Researcher: The target is a DUF6673 domain-containing protein from Anaerostipes. Its site is mostly helical, with an adjoining loop, and the binder is a nanobody.

Target sequence: MSQRDDIRIWKINGQEFEFDLADADVLESMLKTFEIMDEEQKKLQKAGATVAFVRDYCNTYYRMFDNLFGPGTGDKIFGGKHNIRVCEETADDFIAFANRQVEKVNQRRNAKNQKYYPGKNQKNKSKYYGNRR

Starting nanobody: QVQLQESGGGLVQAGGSLRLSCAASERNSSIKAMGWFRQAPGREREFLAQIGRYLLLTYYAESVKDRTTISRDNAKNTVYLEMNNLNADDTGIYFCAAGSSYDIDDPSDVDYWGQGTQVTVSS

Computed backbone of the complex, before any changes:
Amino acid sequence: MSQRDDIRIWKINGQEFEFDLADADVLESMLKTFEIMDEEQKKLQKAGATVAFVRDYCNTYYRMFDNLFGPGTGDKIFGGKHNIRVCEETADDFIAFANRQVEKVNQRRNAKNQKYYPGKNQKNKSKYYGNRR
Amino acid sequence: QVQLQESGGGLVQAGGSLRLSCAASERNSSIKAMGWFRQAPGREREFLAQIGRYLLLTYYAESVKDRTTISRDNAKNTVYLEMNNLNADDTGIYFCAAGSSYDIDDPSDVDYWGQGTQVTVSS
Repeated sequence: MSQRDDIRIWKINGQEFEFDLADADVLESMLKTFEIMDEEQKKLQKAGATVAFVRDYCNTYYRMFDNLFGPGTGDKIFGGKHNIRVCEETADDFIAFANRQVEKVNQRRNAKNQKYYPGKNQKNKSKYYGNRR
Repeated sequence: QVQLQESGGGLVQAGGSLRLSCAASERNSSIKAMGWFRQAPGREREFLAQIGRYLLLTYYAESVKDRTTISRDNAKNTVYLEMNNLNADDTGIYFCAAGSSYDIDDPSDVDYWGQGTQVTVSS
């Protein structure tokens, strides 16, 4: 069946990438990749911007896409450029694309009363164990 | 250590709506989900909703799912709870929660709690 808006195909800068969150390996890869990138960017948070910071920050996005889609992906998408705005906007576009798949999952779960029916043997929540800080 | 700061509580008329915010003090890659609980006087904390960190997978307690929305702004590291058609039973302290598990609907899976914000619904 022809699908004009295949939600599993991310299109960016003339490139197309398959990304299907129904695949457990894909889901795990995305979550791990973003955790790594968040840690890398946290380490780069410093007073003052330098040329080294700009390049290093952009490289976290190159690595993000290389981790998601394989070596060389960042080069294909960014063309060797290190522009913070472009990197951030591209990542935002990818996240929006991925979350369109998530939105359909959320809609399905919210609409299916019979799939989630806790009323017969509800989990006992009378015990509460506080978290430590 | 992550600190969670709730805001948006207060007095609301029955039939009205509330919007709560929870800002996390820093990004922490070990946090996988954030969500909301509430506690009425003399009762245990009740799970309301949670949302995933990178993928915005949502999950709601059955009792409130029809009138509740959780959302997240990753740029602000902030999670929001909207609840409509409030009634007196919604009165209580609302707590932001965060955990290193993608399922935090059990308090034992929550690693960080906010201080809570009071919501009072006039009858």

Modeller: Every structure and binding outcome here is predicted rather than measured. Numbering runs sequentially along each chain, with no antibody scheme. The parent sequence means the best design so far.

Researcher: The first round puts arginine in place of Tyr54, a CDR2 residue that lies against target Leu31, Phe34 and Glu35 and hydrogen-bonds to Asp38. Tell me if that compromises binding.

Modeller: It doesn't; predicted binding strengthens, and the mutation is kept. In a shifted pose, Arg54 still meets target Phe34, forms a salt bridge with Asp38 and bonds to Asn99 through its backbone. A positive charge probably suits this acidic spot.

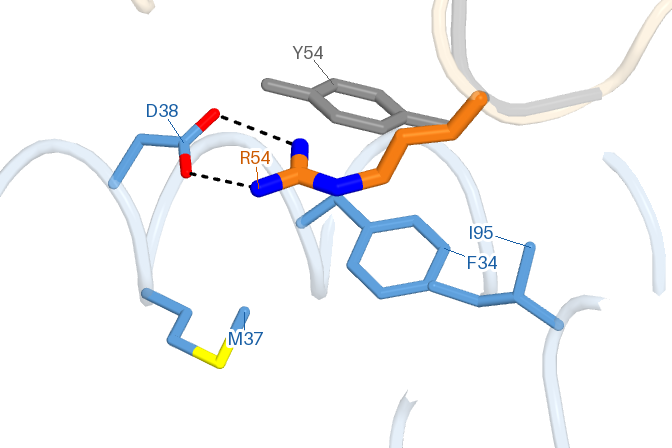
Arginine (orange) in place of Tyr54 (gray, overlaid on the new pose), with target Phe34, Asp38 and Ile95 in blue. Dashes in these pictures mark polar contacts in a single prediction; some don't hold up in repeat predictions, and the text doesn't count them.

Researcher: In CDR3, Tyr102 rests on target Leu31 and Tyr117. Verdict on asparagine in its place?

Modeller: Neutral, as modelled, so tyrosine stays. Asparagine only grazes target Leu31, suggesting that the ring's packing contributes little.

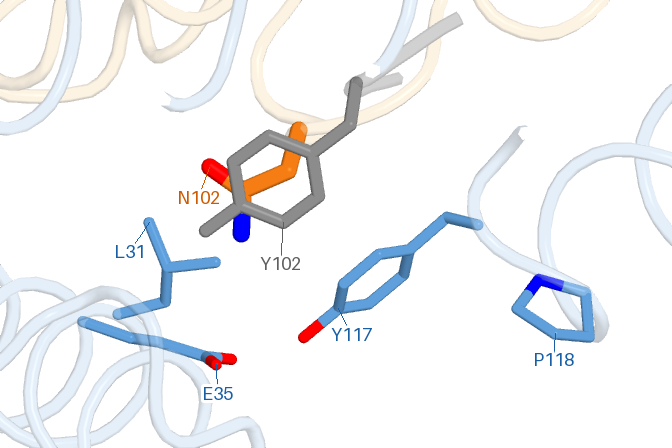
Asparagine in place of Tyr102, with target Leu31 and Tyr117.

Researcher: Gln50 in CDR2 just brushes target Tyr117. Should aspartate in its place go into affinity maturation?

Modeller: Optional; computed binding seems unaffected, and glutamine remains. The pose moves, but aspartate hardly reaches target Lys115, probably too little contact for its charge to help.

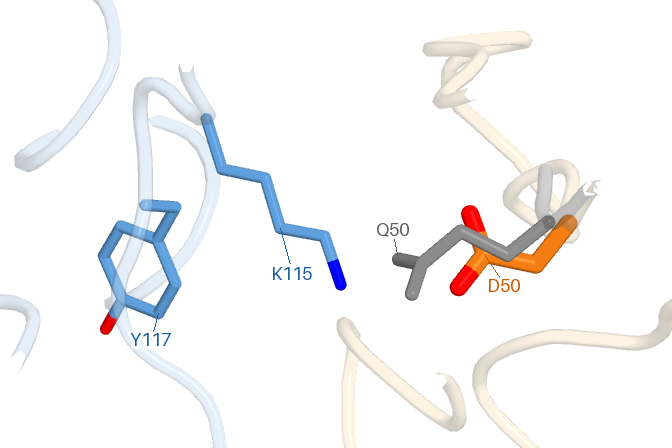
Aspartate in place of Gln50, with target Lys115 and Tyr117.

Researcher: Asp106 in CDR3 skims target Lys123 and Lys127. Would threonine in its place be preferred over the parent sequence?

Modeller: No; neither is predicted to bind better. Threonine finds no lasting contact, and those faint ones appear dispensable.

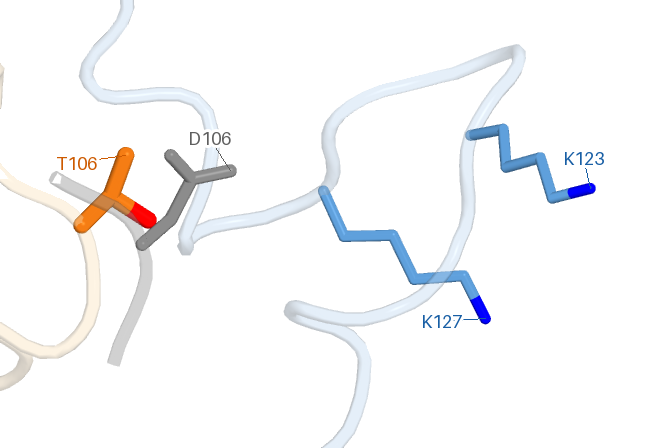
Threonine in place of Asp106, with target Lys123 and Lys127.

Researcher: Gly52 in CDR2 lightly touches target Tyr117. Tell me if tyrosine in its place compromises binding.

Modeller: Yes, predicted binding is compromised, so glycine stays. Tyrosine reaches target Leu31, but the pose shifts. The loop may need glycine's small size or flexibility.

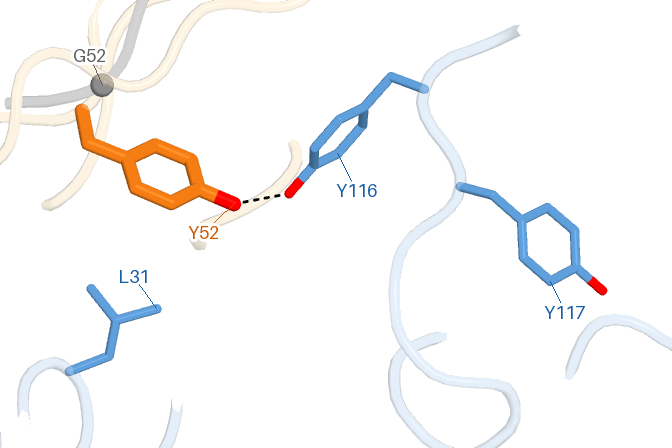
Tyrosine in place of Gly52, with target Leu31 and Tyr117.

Researcher: Ser30 in CDR1 grazes target Lys42. Verdict on asparagine in its place?

Modeller: Neutral in the prediction, and not adopted. Asparagine is similarly small and polar, and equally marginal against target Lys42. Binder Leu55 loses target Val102 without apparent cost.

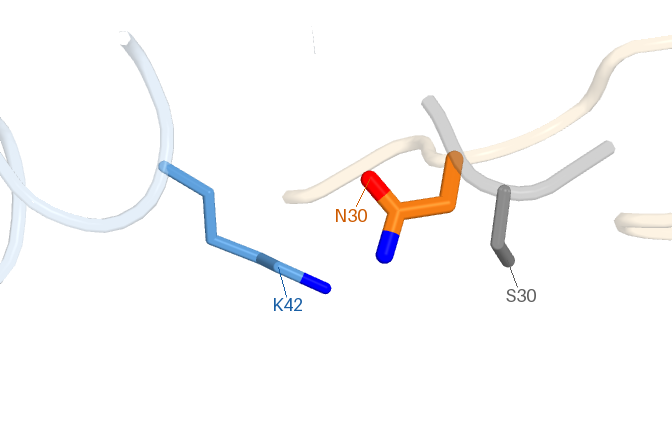
Asparagine in place of Ser30, with target Lys42.

Researcher: Leu55 in CDR2 sits against target Leu21, Met30 and Val102. Should phenylalanine in its place go forward?

Modeller: Yes; it seems to boost modelled binding, and joins the parent sequence. The ring settles among target Met30, Leu31, Phe34, Ile95 and Ala98, and binder Arg54 now reaches target Ile95. Filling this hydrophobic patch more fully likely outweighs the contacts lost with target Asn113 and Lys115 as the pose adjusts.

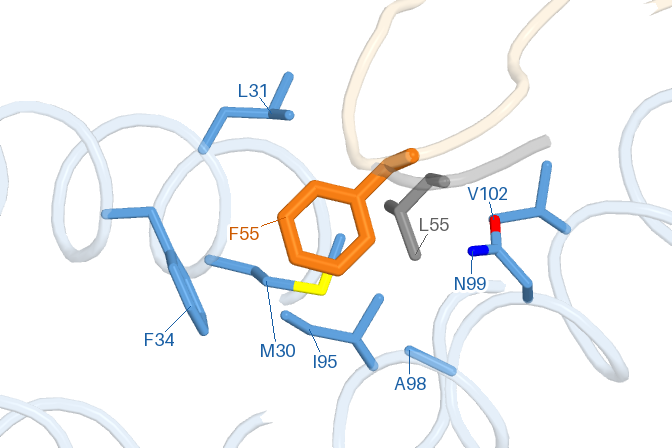
Phenylalanine in place of Leu55, with target Met30, Phe34, Ile95 and Ala98.

Researcher: Tyr59 in CDR2 leans on target Lys127 and hydrogen-bonds to its backbone. Would tryptophan in its place be preferred?

Modeller: No; expected binding is about equal. Tryptophan lies against target Lys115 and Tyr117 instead, perhaps an even trade.

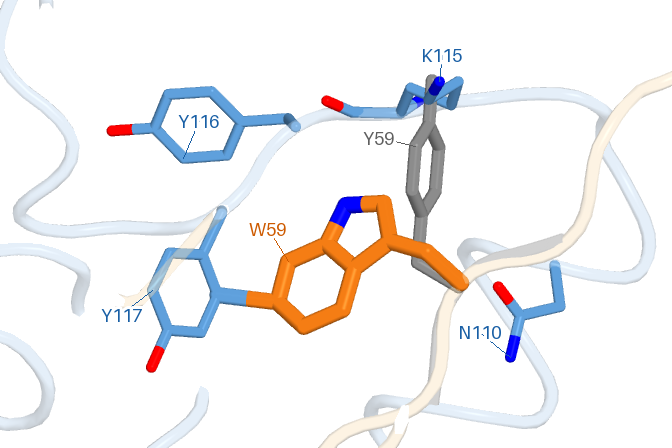
Tryptophan in place of Tyr59, old binder overlaid, with target Lys115 and Tyr117.

Researcher: Thr58 in CDR2 bonds to target Asn106 and Arg109 through its backbone, and to Asn106 through its side chain. Tell me if glutamate in its place compromises binding.

Modeller: No, predicted binding is intact, though threonine stays. The side-chain bond goes, as does binder Lys32's salt bridge with target Glu35. Both backbone bonds survive and may matter more.

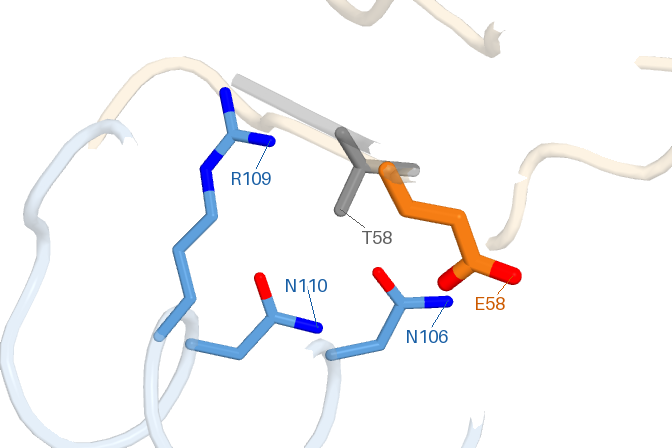
Glutamate in place of Thr58, with target Asn106 and Arg109.

Researcher: Leu56 in CDR2 touches target Asn99, and its backbone bonds to Asn99 and Asn106. Verdict on asparagine in its place?

Modeller: Neutral, as computed, so leucine remains. Asparagine preserves those contacts, which suggests that this position works mainly through its backbone.

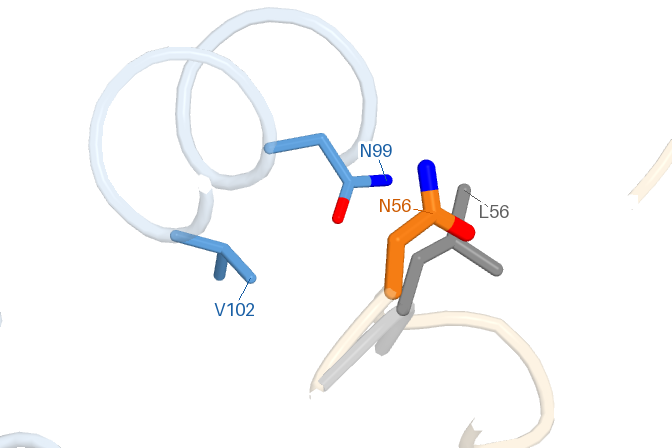
Asparagine in place of Leu56, old binder overlaid, with target Asn99 and Val102.

Researcher: Binder Arg54 now pairs with target Asp38, lies along Phe34 and Ile95, and bonds to Asn99. Should phenylalanine in its place go forward?

Modeller: No; it seems to undermine predicted binding severely. The ring retains target Phe34 and the backbone bond, but loses Ile95 and the salt bridge. Aromatic packing apparently cannot replace the charge pair.

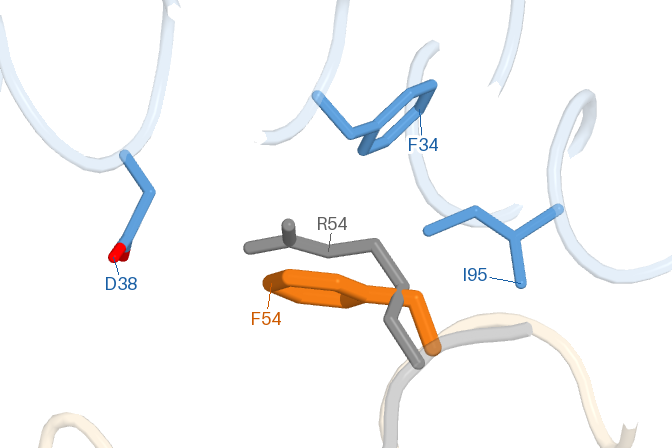
Phenylalanine in place of Arg54, with target Phe34, Asp38 and Ile95.

Researcher: Lys32 in CDR1 forms a salt bridge with target Glu35. Would phenylalanine in its place be preferred?

Modeller: No, the parent sequence is expected to bind better. Phenylalanine touches target Glu35 without pairing with it. That bridge vanishes harmlessly with binder Glu58, so the cost may come from setting a bulky nonpolar ring against an acid.

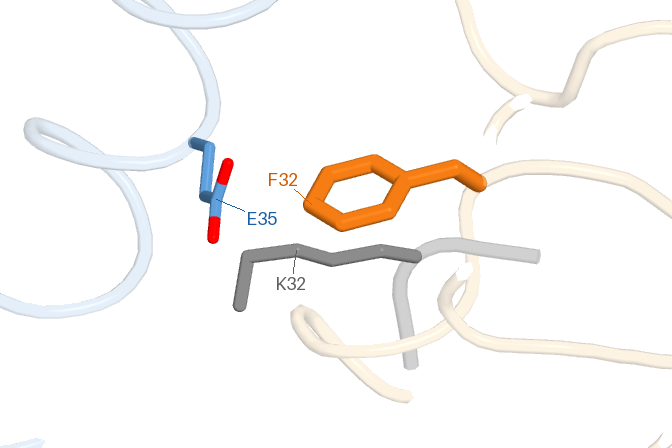
Phenylalanine in place of Lys32, with target Glu35.

Researcher: Binder Tyr102 now rests on target Leu31 and bonds to its backbone. Tell me if leucine in its place compromises binding.

Modeller: No, modelled binding holds level, and the parent sequence stands. Leucine keeps the packing without the hydrogen bond, so that bond seems expendable.

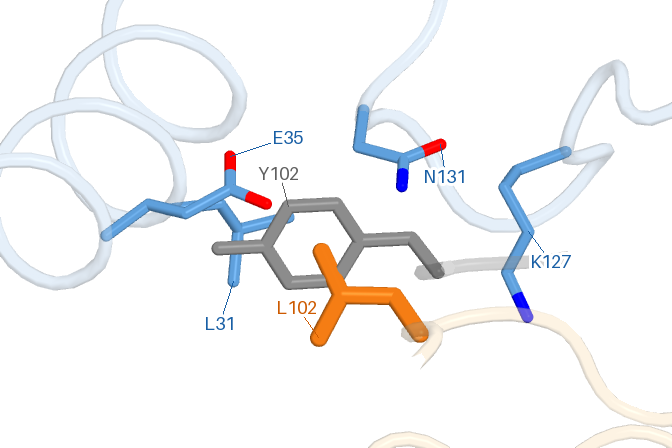
Leucine in place of Tyr102, with target Leu31 and Glu35.

Researcher: Verdict on tryptophan in place of binder Ser30, which scarcely reaches target Lys42?

Modeller: Detrimental, by prediction, so serine stays. Tryptophan presses against target Lys42, but the pose shifts, breaking binder Lys32's salt bridge and Tyr59's packing. Since asparagine is tolerated, bulk is the likely problem.

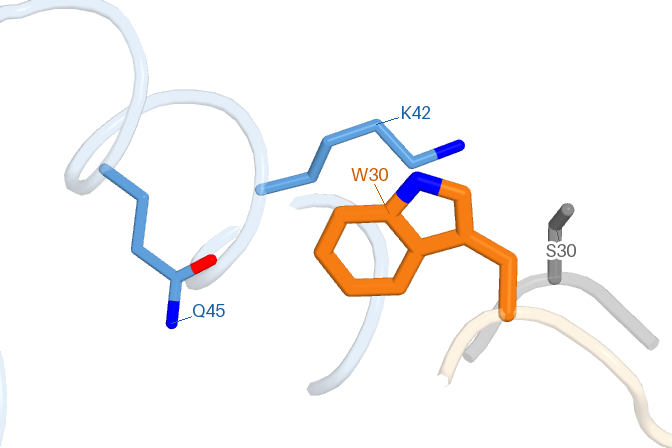
Tryptophan in place of Ser30, with target Lys42 and Gln45.

Researcher: Should aspartate in place of binder Arg54, the partner of target Asp38, go into affinity maturation?

Modeller: No; computed binding seems far weaker. No reliable pose emerges, so there are no contacts to read, though repulsion from target Asp38 is plausible.

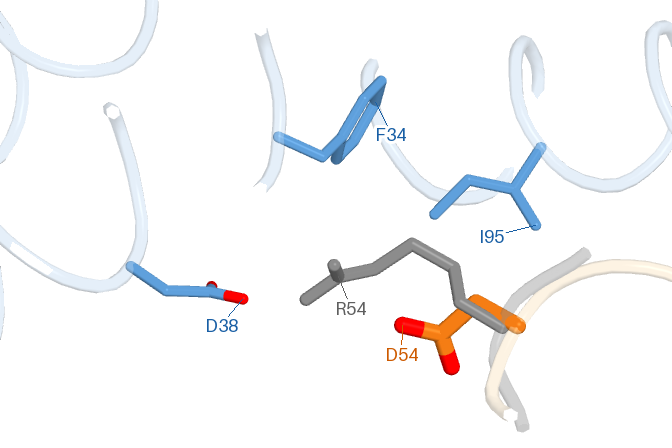
Aspartate in place of Arg54, laid onto the earlier pose, with target Phe34, Asp38 and Ile95.

Researcher: Would arginine in place of binder Tyr102, still against target Leu31, be preferred over the parent sequence?

Modeller: Yes, it is predicted to bind better, and is kept. Arginine lies against target Leu31 and Tyr117 and forms salt bridges with Glu28 and Glu35, while binder Thr58 gains a bond to target Asn110. With asparagine and leucine both making little difference here, charge probably explains the gain.

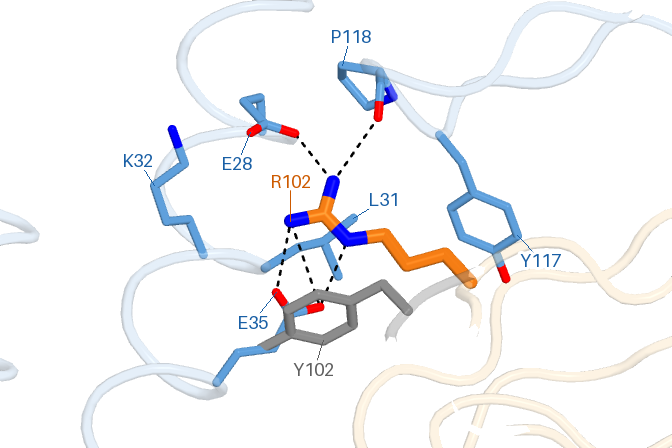
Arginine in place of Tyr102, with target Glu28, Leu31, Glu35 and Tyr117.

Researcher: Which design is best overall?

Modeller: The one carrying Arg54, Phe55 and Arg102. Its interface is confidently modelled, and its predicted binding is far better than the starting nanobody's.

Final sequence: QVQLQESGGGLVQAGGSLRLSCAASERNSSIKAMGWFRQAPGREREFLAQIGRRFLLTYYAESVKDRTTISRDNAKNTVYLEMNNLNADDTGIYFCAAGSSRDIDDPSDVDYWGQGTQVTVSS

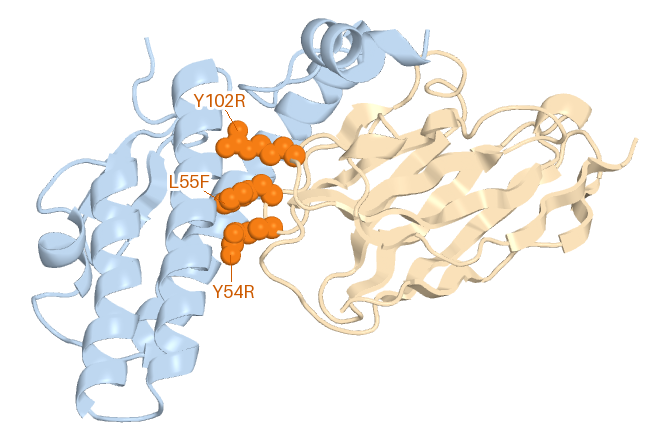
The final complex, target pale blue and binder pale orange, with mutated side chains as orange spheres.

Researcher: What does this target want from a binder?

Modeller: The predictions favor hydrophobic packing flanked by positive charge. That means an aromatic ring at binder position 55 for the patch around target Phe34, arginine at 54 for target Asp38, and arginine at 102 for target Glu28 and Glu35. Binder positions 56 and 58 supply backbone hydrogen bonds and appear more tolerant of side-chain changes. The predictions argue against aromatic or acidic residues at binder position 54, and against bulky rings at 30, 32 and 52, even where these add a contact.